# Mutating an antibody Fv against an archaeal cofactor biosynthesis protein

An aspartate in a surface loop marked this site on a dinitrogenase iron-molybdenum cofactor biosynthesis domain-containing protein from Thermococcaceae. A phenylalanine, a proline- and methionine-rich loop and a polar helix lay nearby. All structures and outcomes described here were predicted by a model, and none was measured.

Target sequence: MHIVVATTRGGLDDFVSQHFGRAQTFTVVDVDESGNITDVRVVPNPAHSAPRAAGIQAAQFCIDNGANAVIAGTFGPNASQVLQTAGIKFISVPPMMTVEQAIKTFLHEEL

Starting Fv: VH: EVQLVESGGGLVQPGGSLRLSCAASGFTDGFNVVHWVRQAPGKGLEWVAATSGKGTGKTYADSVKGRFTISADTSKNTAYLQMNSLRAEDTAVYYCARTPWELFGFMDYWGQGTLVTVSS VL: DIQMTQSPSSLSASVGDRVTITCRASQSIDDWLAWYQQKPGKAPKLLIYSATKLQSGVPSRFSGSRSGTDFTLTISSLQPEDFATYYCQQVAETFTFGQGTKVEIK

Predicted complex (target, then binder):
């Protein structure tokens, strides 16, 4: 399972970024069928500095990276529509939740 | 026994700097978010900043962005608030508080506070 | 930013009275709200988390409720130790506190 988390600096100890579309980075977390984290990658968000339509560009980046789920503080209506149409689950969390907390909370609810 | 102890408060002139410390003891879990919350004399509570347990996550109130820096030293179980370019309106008692894993942002333990006075 | 409008700013009550304090959020915050009690010269103490959940060690006379963006702290029968200032706090976006409600002896 590939989970994409909006972040600033990235990594499991970073906070989830408040806004999906203009997040500085994405932290990509791979989870196996037993719920174990098997990989953590931090990639720049190509939409961070977009003059317009950052939410759509960020959502397309998640699609192109094979995301199964996306986690951020908030999602704009255009990003939400793109993710929903692509069948990607998206979850809003409080800004002070760390990436690791968000992943474990999401997996707990899906199990 | 669980404790949070703030230190580093004092009197400083406008434009000056201080570093506050929040030392934690008696906590057994590895996941703590540490907050700084301030209270001006006779006023309400104002959240200032937070850092994640290993110090990677950092977030600030708009009123202090660019002037304050929060950090953590996990080897000492201590969080810090570096306050630069201090102003009279930064005068307050500064509390540290923590959020445990299970409370998702709610602050269950607070220190007793350290007074910062910014005055000419 | 999410604004928290807390009311009243102060109230006077007698021991045994039922006391109600309200916070309104400027936008939806789900159940991401806490209530704190603060006595003069002391740090705040968590009473209620997740809008309605009682923190361990807090007397059952304290309760929280939610209706949409309106949140209520209720003290069912005020005790002498309950004279304090009460704050709500949203934790959905940053960590905004209400202005506080001072509960005084009548």
């Amino acid at each position: 399972m590939h989970i994409v988390v909006a972040t600033t600096r990235g990594g499991l100890d970073d906070f989830v970024s408040q806004h999906f579309g203009r997040a500085q980075t994405f932290t990509v977390v791979d989870v196996d069928e037993s719920g174990n984290i098997t990989d953590v990658r931090v990639v720049p968000n190509p939409a961070h500095s977009a003059p317009r339509a950052a939410g759509i560009q960020a959502a397309q980046f998640c699609i192109d990276n094979g995301a199964n789920a996306v986690i951020a503080g908030t999602f704009g209506p255009n990003a939400s529509q793109v993710l929903q149409t692509a069948g990607i689950k998206f979850i809003s969390v409080p800004p002070m939740m760390t990436v690791e907390q968000a992943i474990k909370t999401f997996l707990h609810e899906e199990l | 026994e669980v404790q949070l102890v703030e230190s580093g408060g004092g009197l400083v002139q406008p434009g000056g700097s201080l570093r506050l410390s929040c030392a934690a003891s008696g906590f057994t879990d590895g996941f703590n978010v540490v907050h700084w919350v301030r209270q001006a004399p006779g006023k309400g509570l104002e959240w200032v900043a937070a850092t994640s347990g290993k110090g990677t996550g950092k977030t600030y109130a708009d009123s202090v962005k660019g002037r304050f820096t929060i950090s953590a030293d996990t080897s000492k179980n201590t969080a810090y608030l570096q306050m630069n370019s201090l102003r009279a309106e930064d005068t307050a008692v500064y509390y540290c508080a923590r959020t445990p894993w299970e409370l998702f942002g709610f602050m269950d333990y607070w220190g007793q506070g350290t007074l910062v006075t910014v005055s000419s | 930013d999410i604004q928290m409008t807390q009311s009243p700013s102060s109230l006077s009550a007698s021991v045994g009275d039922r006391v109600t304090i309200t916070c309104r959020a400027s936008q939806s915050i789900d159940d991401w709200l806490a209530w704190y009690q603060q006595k003069p010269g002391k740090a705040p103490k968590l009473l209620i988390y997740s809008a309605t959940k009682l923190q361990s060690g807090v007397p059952s006379r304290f309760s929280g409720s939610r209706s949409g963006t309106d949140f209520t702290l209720t003290i069912s029968s005020l005790q002498p130790e309950d004279f304090a200032t009460y704050y709500c706090q949203q934790v959905a976006e940053t960590f905004t506190f209400g202005q506080g409600t001072k509960v005084e002896i009548k």

Numbering is sequential along each chain. Antibody residues are marked VH or VL, and all others belong to the target. Initially, CDR-H2 surrounded Asp13, CDR-H3 met the helix, and both antibody chains touched Met96. Each step was made on, and compared with, the best design so far, called the working design.

## Step 1: VH glycine 53 to lysine

VH Gly53, in CDR-H2, only grazed Asp13. Mutation to lysine was predicted to be beneficial and was kept. The lysine was just as peripheral, although VH Asn32 gained a hydrogen bond to Gln101. Positive charge may have suited this acidic neighborhood.

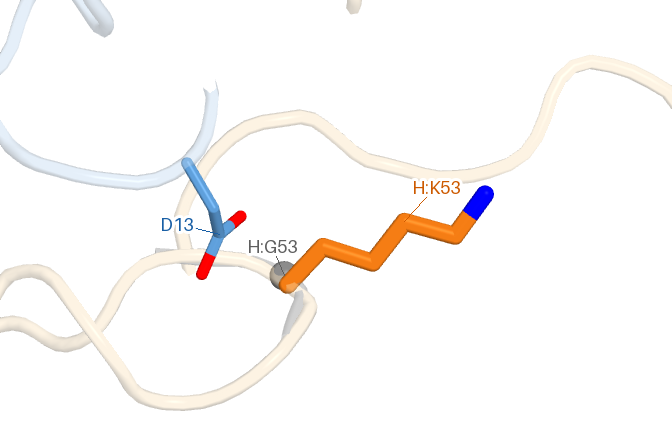
VH glycine 53 to lysine beside Asp13, with the old residue gray, the new orange and the target blue, as in all close-ups. The close-ups each come from a single predicted structure, whose polar contacts are dashed; the text counts only contacts that most of the models share.

## Step 2: VH threonine 56 to serine

VH Thr56 hydrogen-bonded to Arg9 and Asp13 and rested against both and Asp14. Serine came out behind in the prediction, so threonine stayed. The hydrogen bonds survived, but the packing against Arg9 and Asp14 did not, suggesting that the methyl group had been useful.

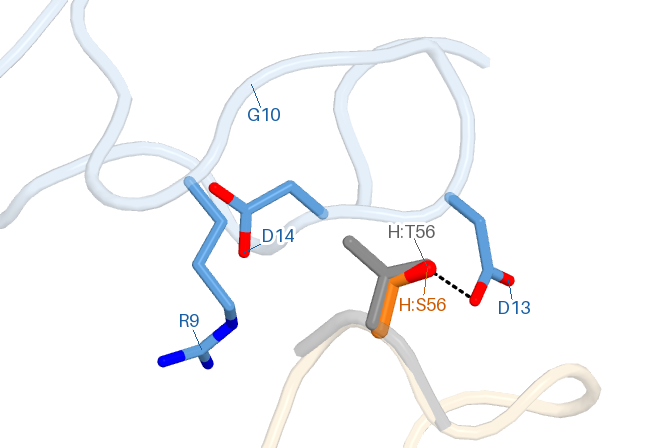
VH threonine 56 to serine, with Arg9, Gly10, Asp13 and Asp14.

## Step 3: VH lysine 54 to arginine, VL phenylalanine 95 to leucine

VH Lys54 lay against Asp13 and bonded to it through its backbone, while VL Phe95, in CDR-L3, touched Met96. The pair of mutations was computed to be favorable and entered the working design. Both new residues preserved these contacts, and VH Ala50 gained one with Met96. Neither mutation could be credited separately.

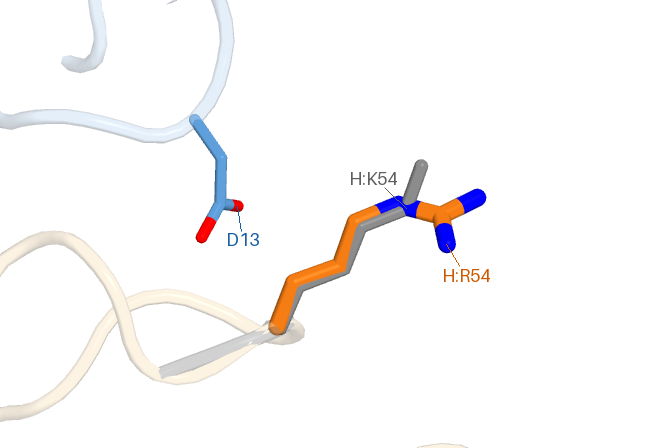
VH lysine 54 to arginine, next to Asp13.

## Step 4: VH phenylalanine 104 to isoleucine

In CDR-H3, VH Phe104 contacted Pro94, Met97 and Gln101. Isoleucine was expected to enhance affinity and was adopted. It retained the nonpolar partners and released Gln101. An aromatic ring was apparently unnecessary, though the contacts did not explain the gain.

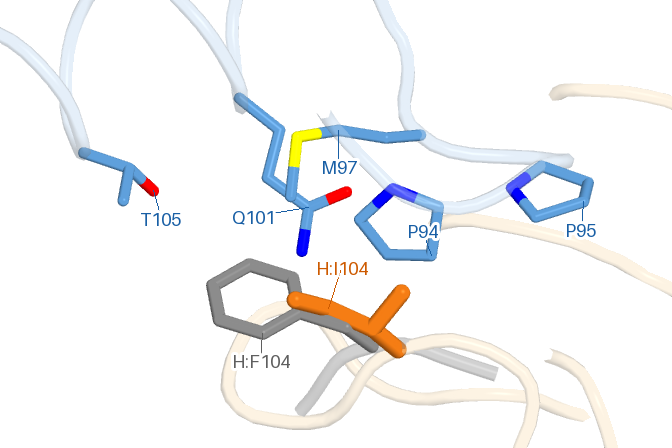
VH phenylalanine 104 to isoleucine, among Pro94, Pro95, Met97, Gln101 and Thr105.

## Step 5: VH valine 33 to proline, glycine 57 to alanine and isoleucine 104 to lysine

VH Val33, in CDR-H1, touched Phe15, VH Gly57 shared a backbone hydrogen bond with Asp13, and VH Ile104 lay against Pro94 and Met97. Together the mutations were predicted to be helpful, and all were carried forward.

VH Pro33 met Gln101, VH Ala57 covered Asp14 and Phe15, and VH Lys104 formed a salt bridge with Glu109. VH Lys53 now paired with Glu100 and made a backbone bond to Asp13, as VH Thr99 did to Gln101, while VH Thr56 lost Arg9. Better charge pairing with the helix was a plausible reason, but no mutation was isolated.

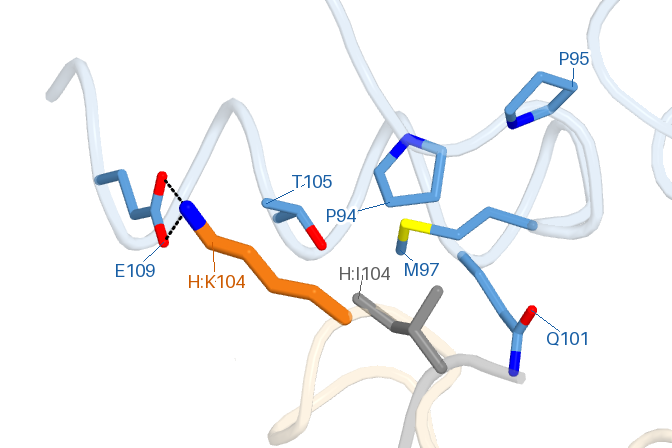
VH isoleucine 104 to lysine, with Pro94, Met97, Glu109 and neighboring residues.

## Step 6: VL tryptophan 32 to arginine

VL Trp32, in CDR-L1, lay across Ser92, Val93 and Pro94. Arginine was predicted to be neutral and was not retained. It kept that footprint and added hydrogen bonds to the backbone of Gly73 and Val93, perhaps just compensating for the ring.

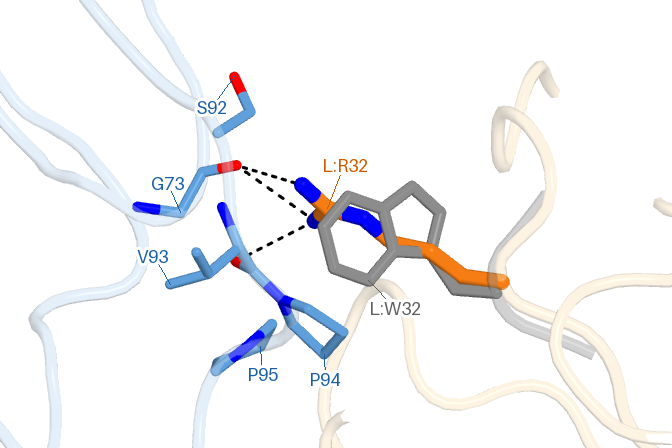
VL tryptophan 32 to arginine, with Gly73, Ser92, Val93, Pro94 and Pro95.

## Step 7: VL alanine 92 to histidine

VL Ala92, in CDR-L3, had only glancing contact with Gln18 and Pro95. The prediction rated histidine harmless but no better, and alanine remained. The ring skimmed those residues and Thr74, probably too lightly to matter.

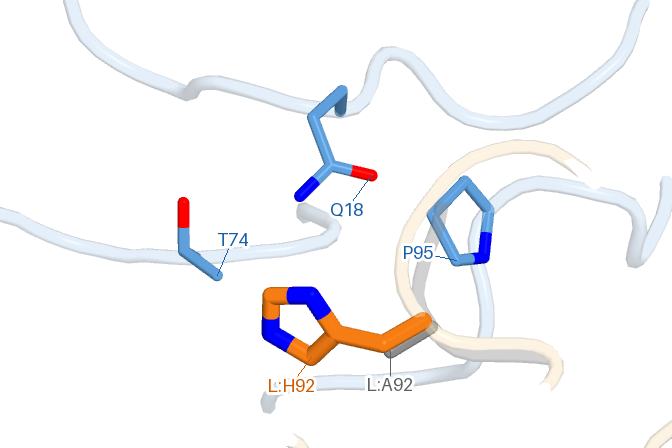
VL alanine 92 to histidine, near Gln18, Thr74 and Pro95.

## Step 8: VH threonine 56 to arginine, tryptophan 101 to asparagine and lysine 104 to proline, VL alanine 92 to phenylalanine

VH Thr56 bonded to Asp13, VH Lys104 paired with Glu109, and VL Ala92 brushed Gln18 and Pro95. VH Trp101 spanned the helix at Gln101, Lys104, Thr105 and His108. The set was predicted to be strongly deleterious and was discarded. The Fv could no longer be placed reliably, possibly because several anchors had been replaced at once.

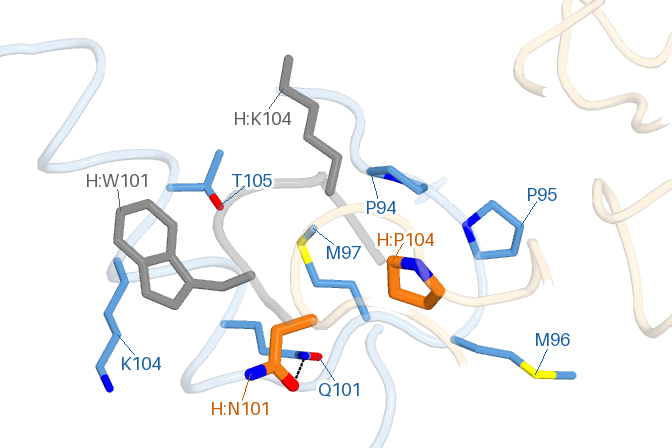
VH tryptophan 101 to asparagine and lysine 104 to proline, with target residues including Met97, Gln101, Lys104 and Thr105.

## Step 9: VH glycine 105 to phenylalanine

VH Gly105, in CDR-H3, scarcely reached Met97. Phenylalanine came out far behind in the prediction and was dropped. Its ring contacted Pro94, Met96 and Met97, but VH Gly55 lost its bond to Asp13 and VL Glu93 left Gln18. The bulk may have shifted the Fv, or the loop may have needed glycine's flexibility.

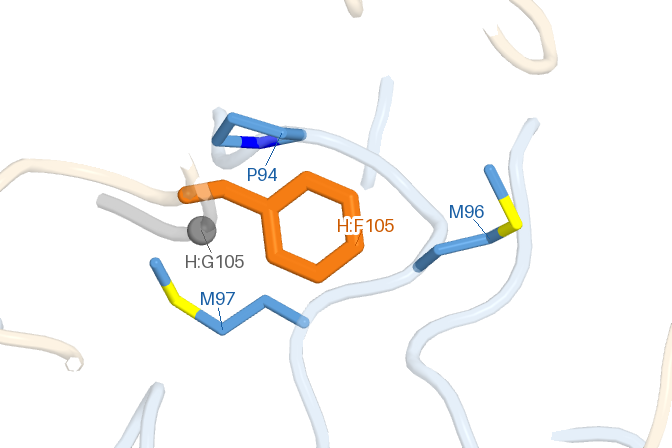
VH glycine 105 to phenylalanine, with Pro94, Met96 and Met97.

## Step 10: VH threonine 56 to serine

In the current working design, VH Thr56 touched and hydrogen-bonded to Asp13 alone. Serine was computed to be neutral, and threonine was left in place. Every contact was preserved. Unlike in step 2, there was no packing against Arg9 or Asp14 to lose, which probably explained the difference.

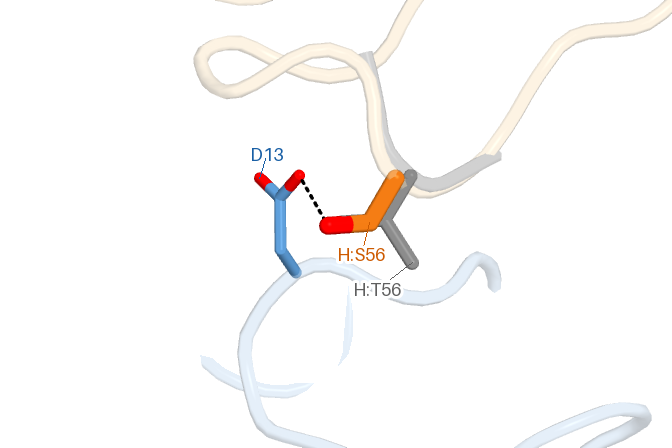
VH threonine 56 to serine, beside Asp13.

## Step 11: VH proline 33 to alanine, serine 52 to glycine, glycine 55 to serine and alanine 57 to serine

VH Pro33 touched Gln101, and VH Ala57 touched Asp14 and Phe15. VH Ser52 lay against Phe15 and bonded to both the side chain and backbone of Asp13, which also engaged the VH Gly55 backbone. The combination was expected to reduce affinity sharply and was rejected.

VH Ala33 moved to Phe15, VH Ser55 kept the backbone bond, and VH Ser57 bonded to Asp13 and Asp14. However, VH Gly52 made no hydrogen bonds, and VH Trp47 and VH Thr59 lost Met96. Either loss could have contributed.

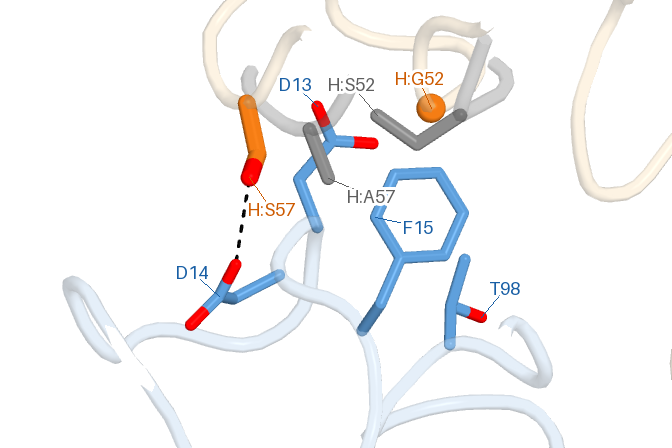
VH alanine 57 to serine and serine 52 to glycine, with Asp13, Asp14, Phe15 and Thr98.

## Step 12: VH alanine 50 to asparagine and lysine 53 to glutamine, VL tryptophan 32 to serine and glutamate 93 to glutamine

VH Ala50 grazed Phe15 and Met96, and VH Lys53 paired with Glu100. VL Trp32 covered Ser92 through Pro94, and VL Glu93 touched Gln18. The result was computed to be highly unfavorable, leaving the working design unchanged.

VH Asn50 contacted Phe15, and VL Gln93 kept Gln18. VH Gln53 exchanged the salt bridge for hydrogen bonds to Thr98 and Glu100, while VL Ser32 hardly reached Pro94. The lost charge pair and reduced coverage were plausible but inseparable causes.

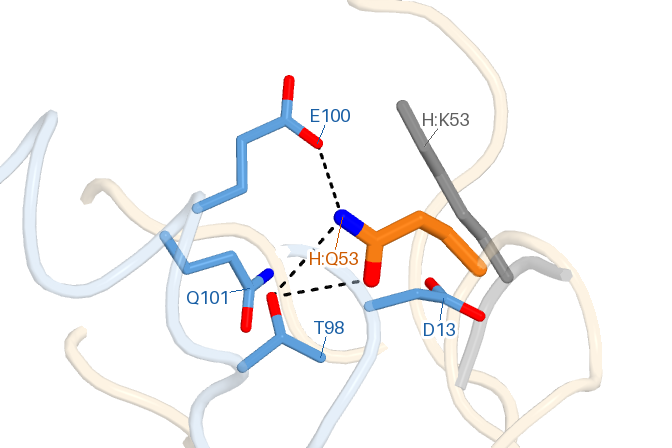
VH lysine 53 to glutamine, with Asp13, Thr98, Glu100 and Gln101.

## Step 13: VH tryptophan 101 to glutamate

VH Trp101 rested on the helix, against Gln101, Lys104, Thr105 and His108. Glutamate was predicted to be severely harmful and was not kept. No dependable binding geometry emerged. Although the target's Lys104 offered an opposite charge, the helix apparently needed the broad indole surface, consistent with step 8.

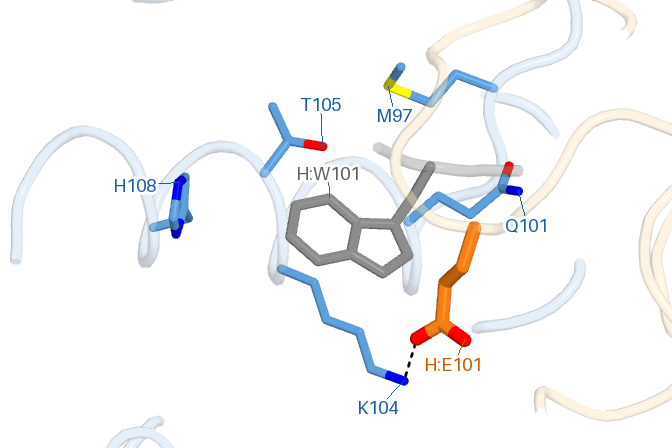
VH tryptophan 101 to glutamate, with Met97, Gln101, Lys104, Thr105 and His108.

## Step 14: VH proline 33 to leucine, serine 52 to proline, proline 100 to glutamate and lysine 104 to tyrosine

VH Pro33 contacted Gln101, which VH Pro100 only skimmed. VH Ser52 bonded to Asp13, and VH Lys104 paired with Glu109. This variant fell far behind in the prediction and was set aside. Its placement was too uncertain to assign contacts. Removing a hydroxyl and a charge while relocating prolines could have disturbed all three VH binding loops.

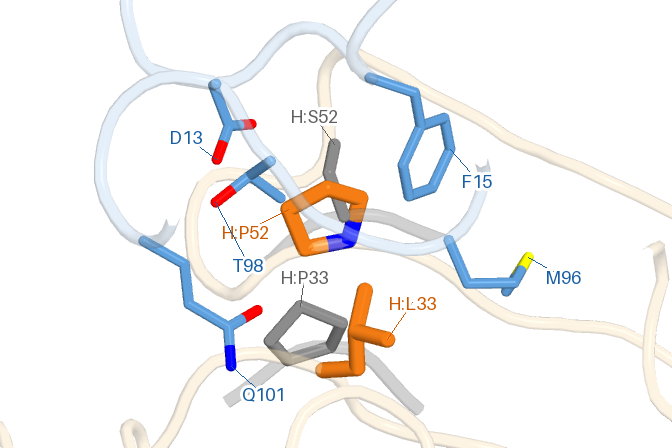
VH serine 52 to proline and proline 33 to leucine, with Asp13, Phe15, Met96, Thr98 and Gln101.

## Step 15: VH lysine 58 to threonine, VL tryptophan 32 to arginine, valine 91 to isoleucine and alanine 92 to histidine

VH Lys58 grazed Phe15, VL Trp32 covered Ser92 through Pro94, VL Val91 touched Pro94, and VL Ala92 brushed Gln18 and Pro95. These mutations were predicted to be beneficial together and became part of the working design.

VH Thr58 stayed peripheral, VL Ile91 kept Pro94, and VL Arg32 bonded to the backbone of Gly73 and Val93. VL His92 now hydrogen-bonded to Gln18, and VH Thr56 regained its backbone bond to Arg9. Since the arginine and histidine had each been neutral alone, the gain presumably came from the other mutations or from the combination.

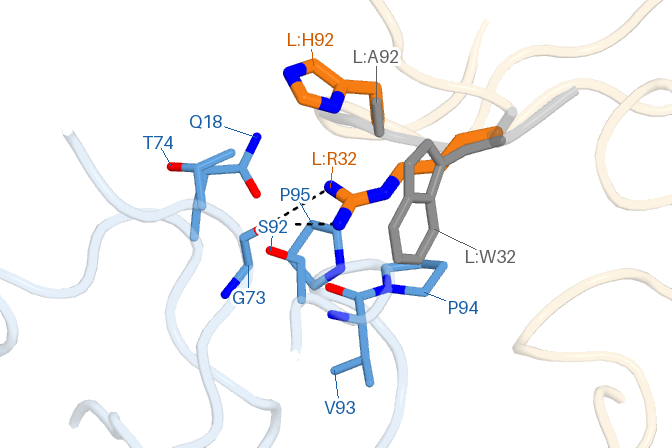
VL tryptophan 32 to arginine and alanine 92 to histidine, with target residues including Gln18, Gly73, Val93 and Pro94.

## Step 16: VH alanine 57 to tyrosine

VH Ala57 sat against Asp14 and Phe15. Tyrosine was computed to be unfavorable, so alanine stayed. The ring also reached Arg9 and Asp13 and bonded to the Gly10 backbone, but VH Trp47 lost Met96 and VH Thr56 fitted less closely against Asp13. The larger residue may have displaced existing contacts.

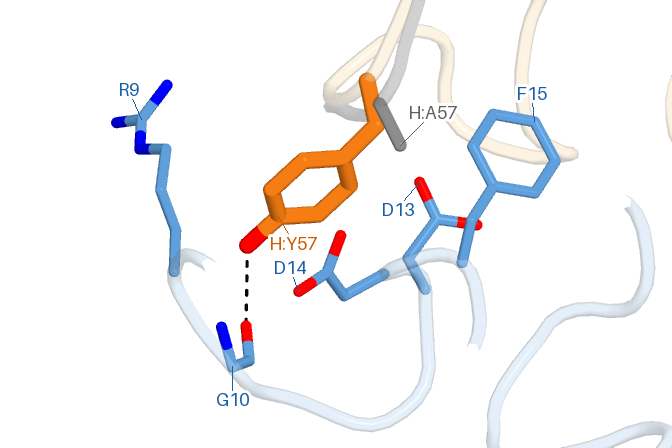
VH alanine 57 to tyrosine, with Arg9, Gly10, Asp13, Asp14 and Phe15.

## Step 17: VH proline 100 to aspartate

VH Pro100, in CDR-H3, made only marginal contact with Gln101. Aspartate was expected to reduce affinity greatly and was rejected. It was equally marginal, but VH Thr99 lost its bond to Gln101 and VH Thr56 its packing against Asp13. Proline may have shaped the loop, or an acid may have been unwelcome near the helix's glutamates.

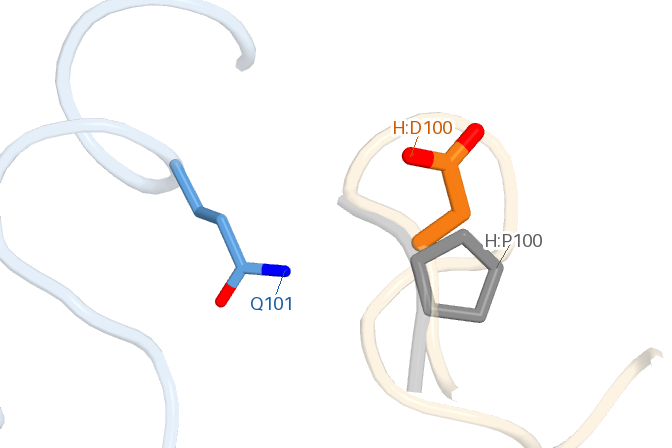
VH proline 100 to aspartate, near Gln101.

## The resulting design

The best design came from step 15 and included the mutations of steps 1, 3, 4 and 5, with lysine superseding isoleucine at VH 104. It came out far ahead of the starting Fv in the prediction, with a confidently modelled interface.

Final Fv: VH: EVQLVESGGGLVQPGGSLRLSCAASGFTDGFNPVHWVRQAPGKGLEWVAATSKRGTATTYADSVKGRFTISADTSKNTAYLQMNSLRAEDTAVYYCARTPWELKGFMDYWGQGTLVTVSS VL: DIQMTQSPSSLSASVGDRVTITCRASQSIDDRLAWYQQKPGKAPKLLIYSATKLQSGVPSRFSGSRSGTDFTLTISSLQPEDFATYYCQQIHETLTFGQGTKVEIK

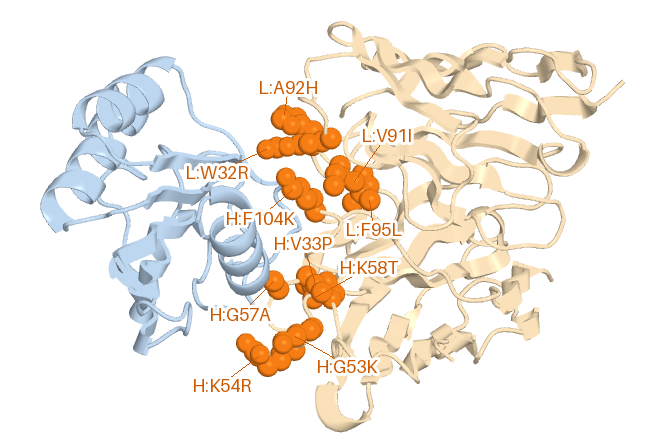
The final complex, with the target pale blue, the Fv pale orange and side chains differing from the start as orange spheres.

## What the predictions favored

At Asp13, the predictions favored a hydrogen-bonding CDR-H2, with hydroxyls at VH 52 and 56 and a small alanine at VH 57 against Asp14 and Phe15. Along the helix, they favored tryptophan at VH 101, with lysines at VH 53 and 104 facing Glu100 and Glu109.

Met96 had nonpolar contact with VH Trp47, VH Thr59 and VL Leu95, and Pro94 with VL Ile91. Tryptophan and arginine both served at VL 32, while VL His92 accompanied a gain only in combination.

The predictions disfavored acids at VH 100 and 101 and aromatic rings at VH 57 and 105. Those rings added local contacts while others were lost elsewhere, so a better design was one that kept the aspartate loop, the methionine and the helix engaged together.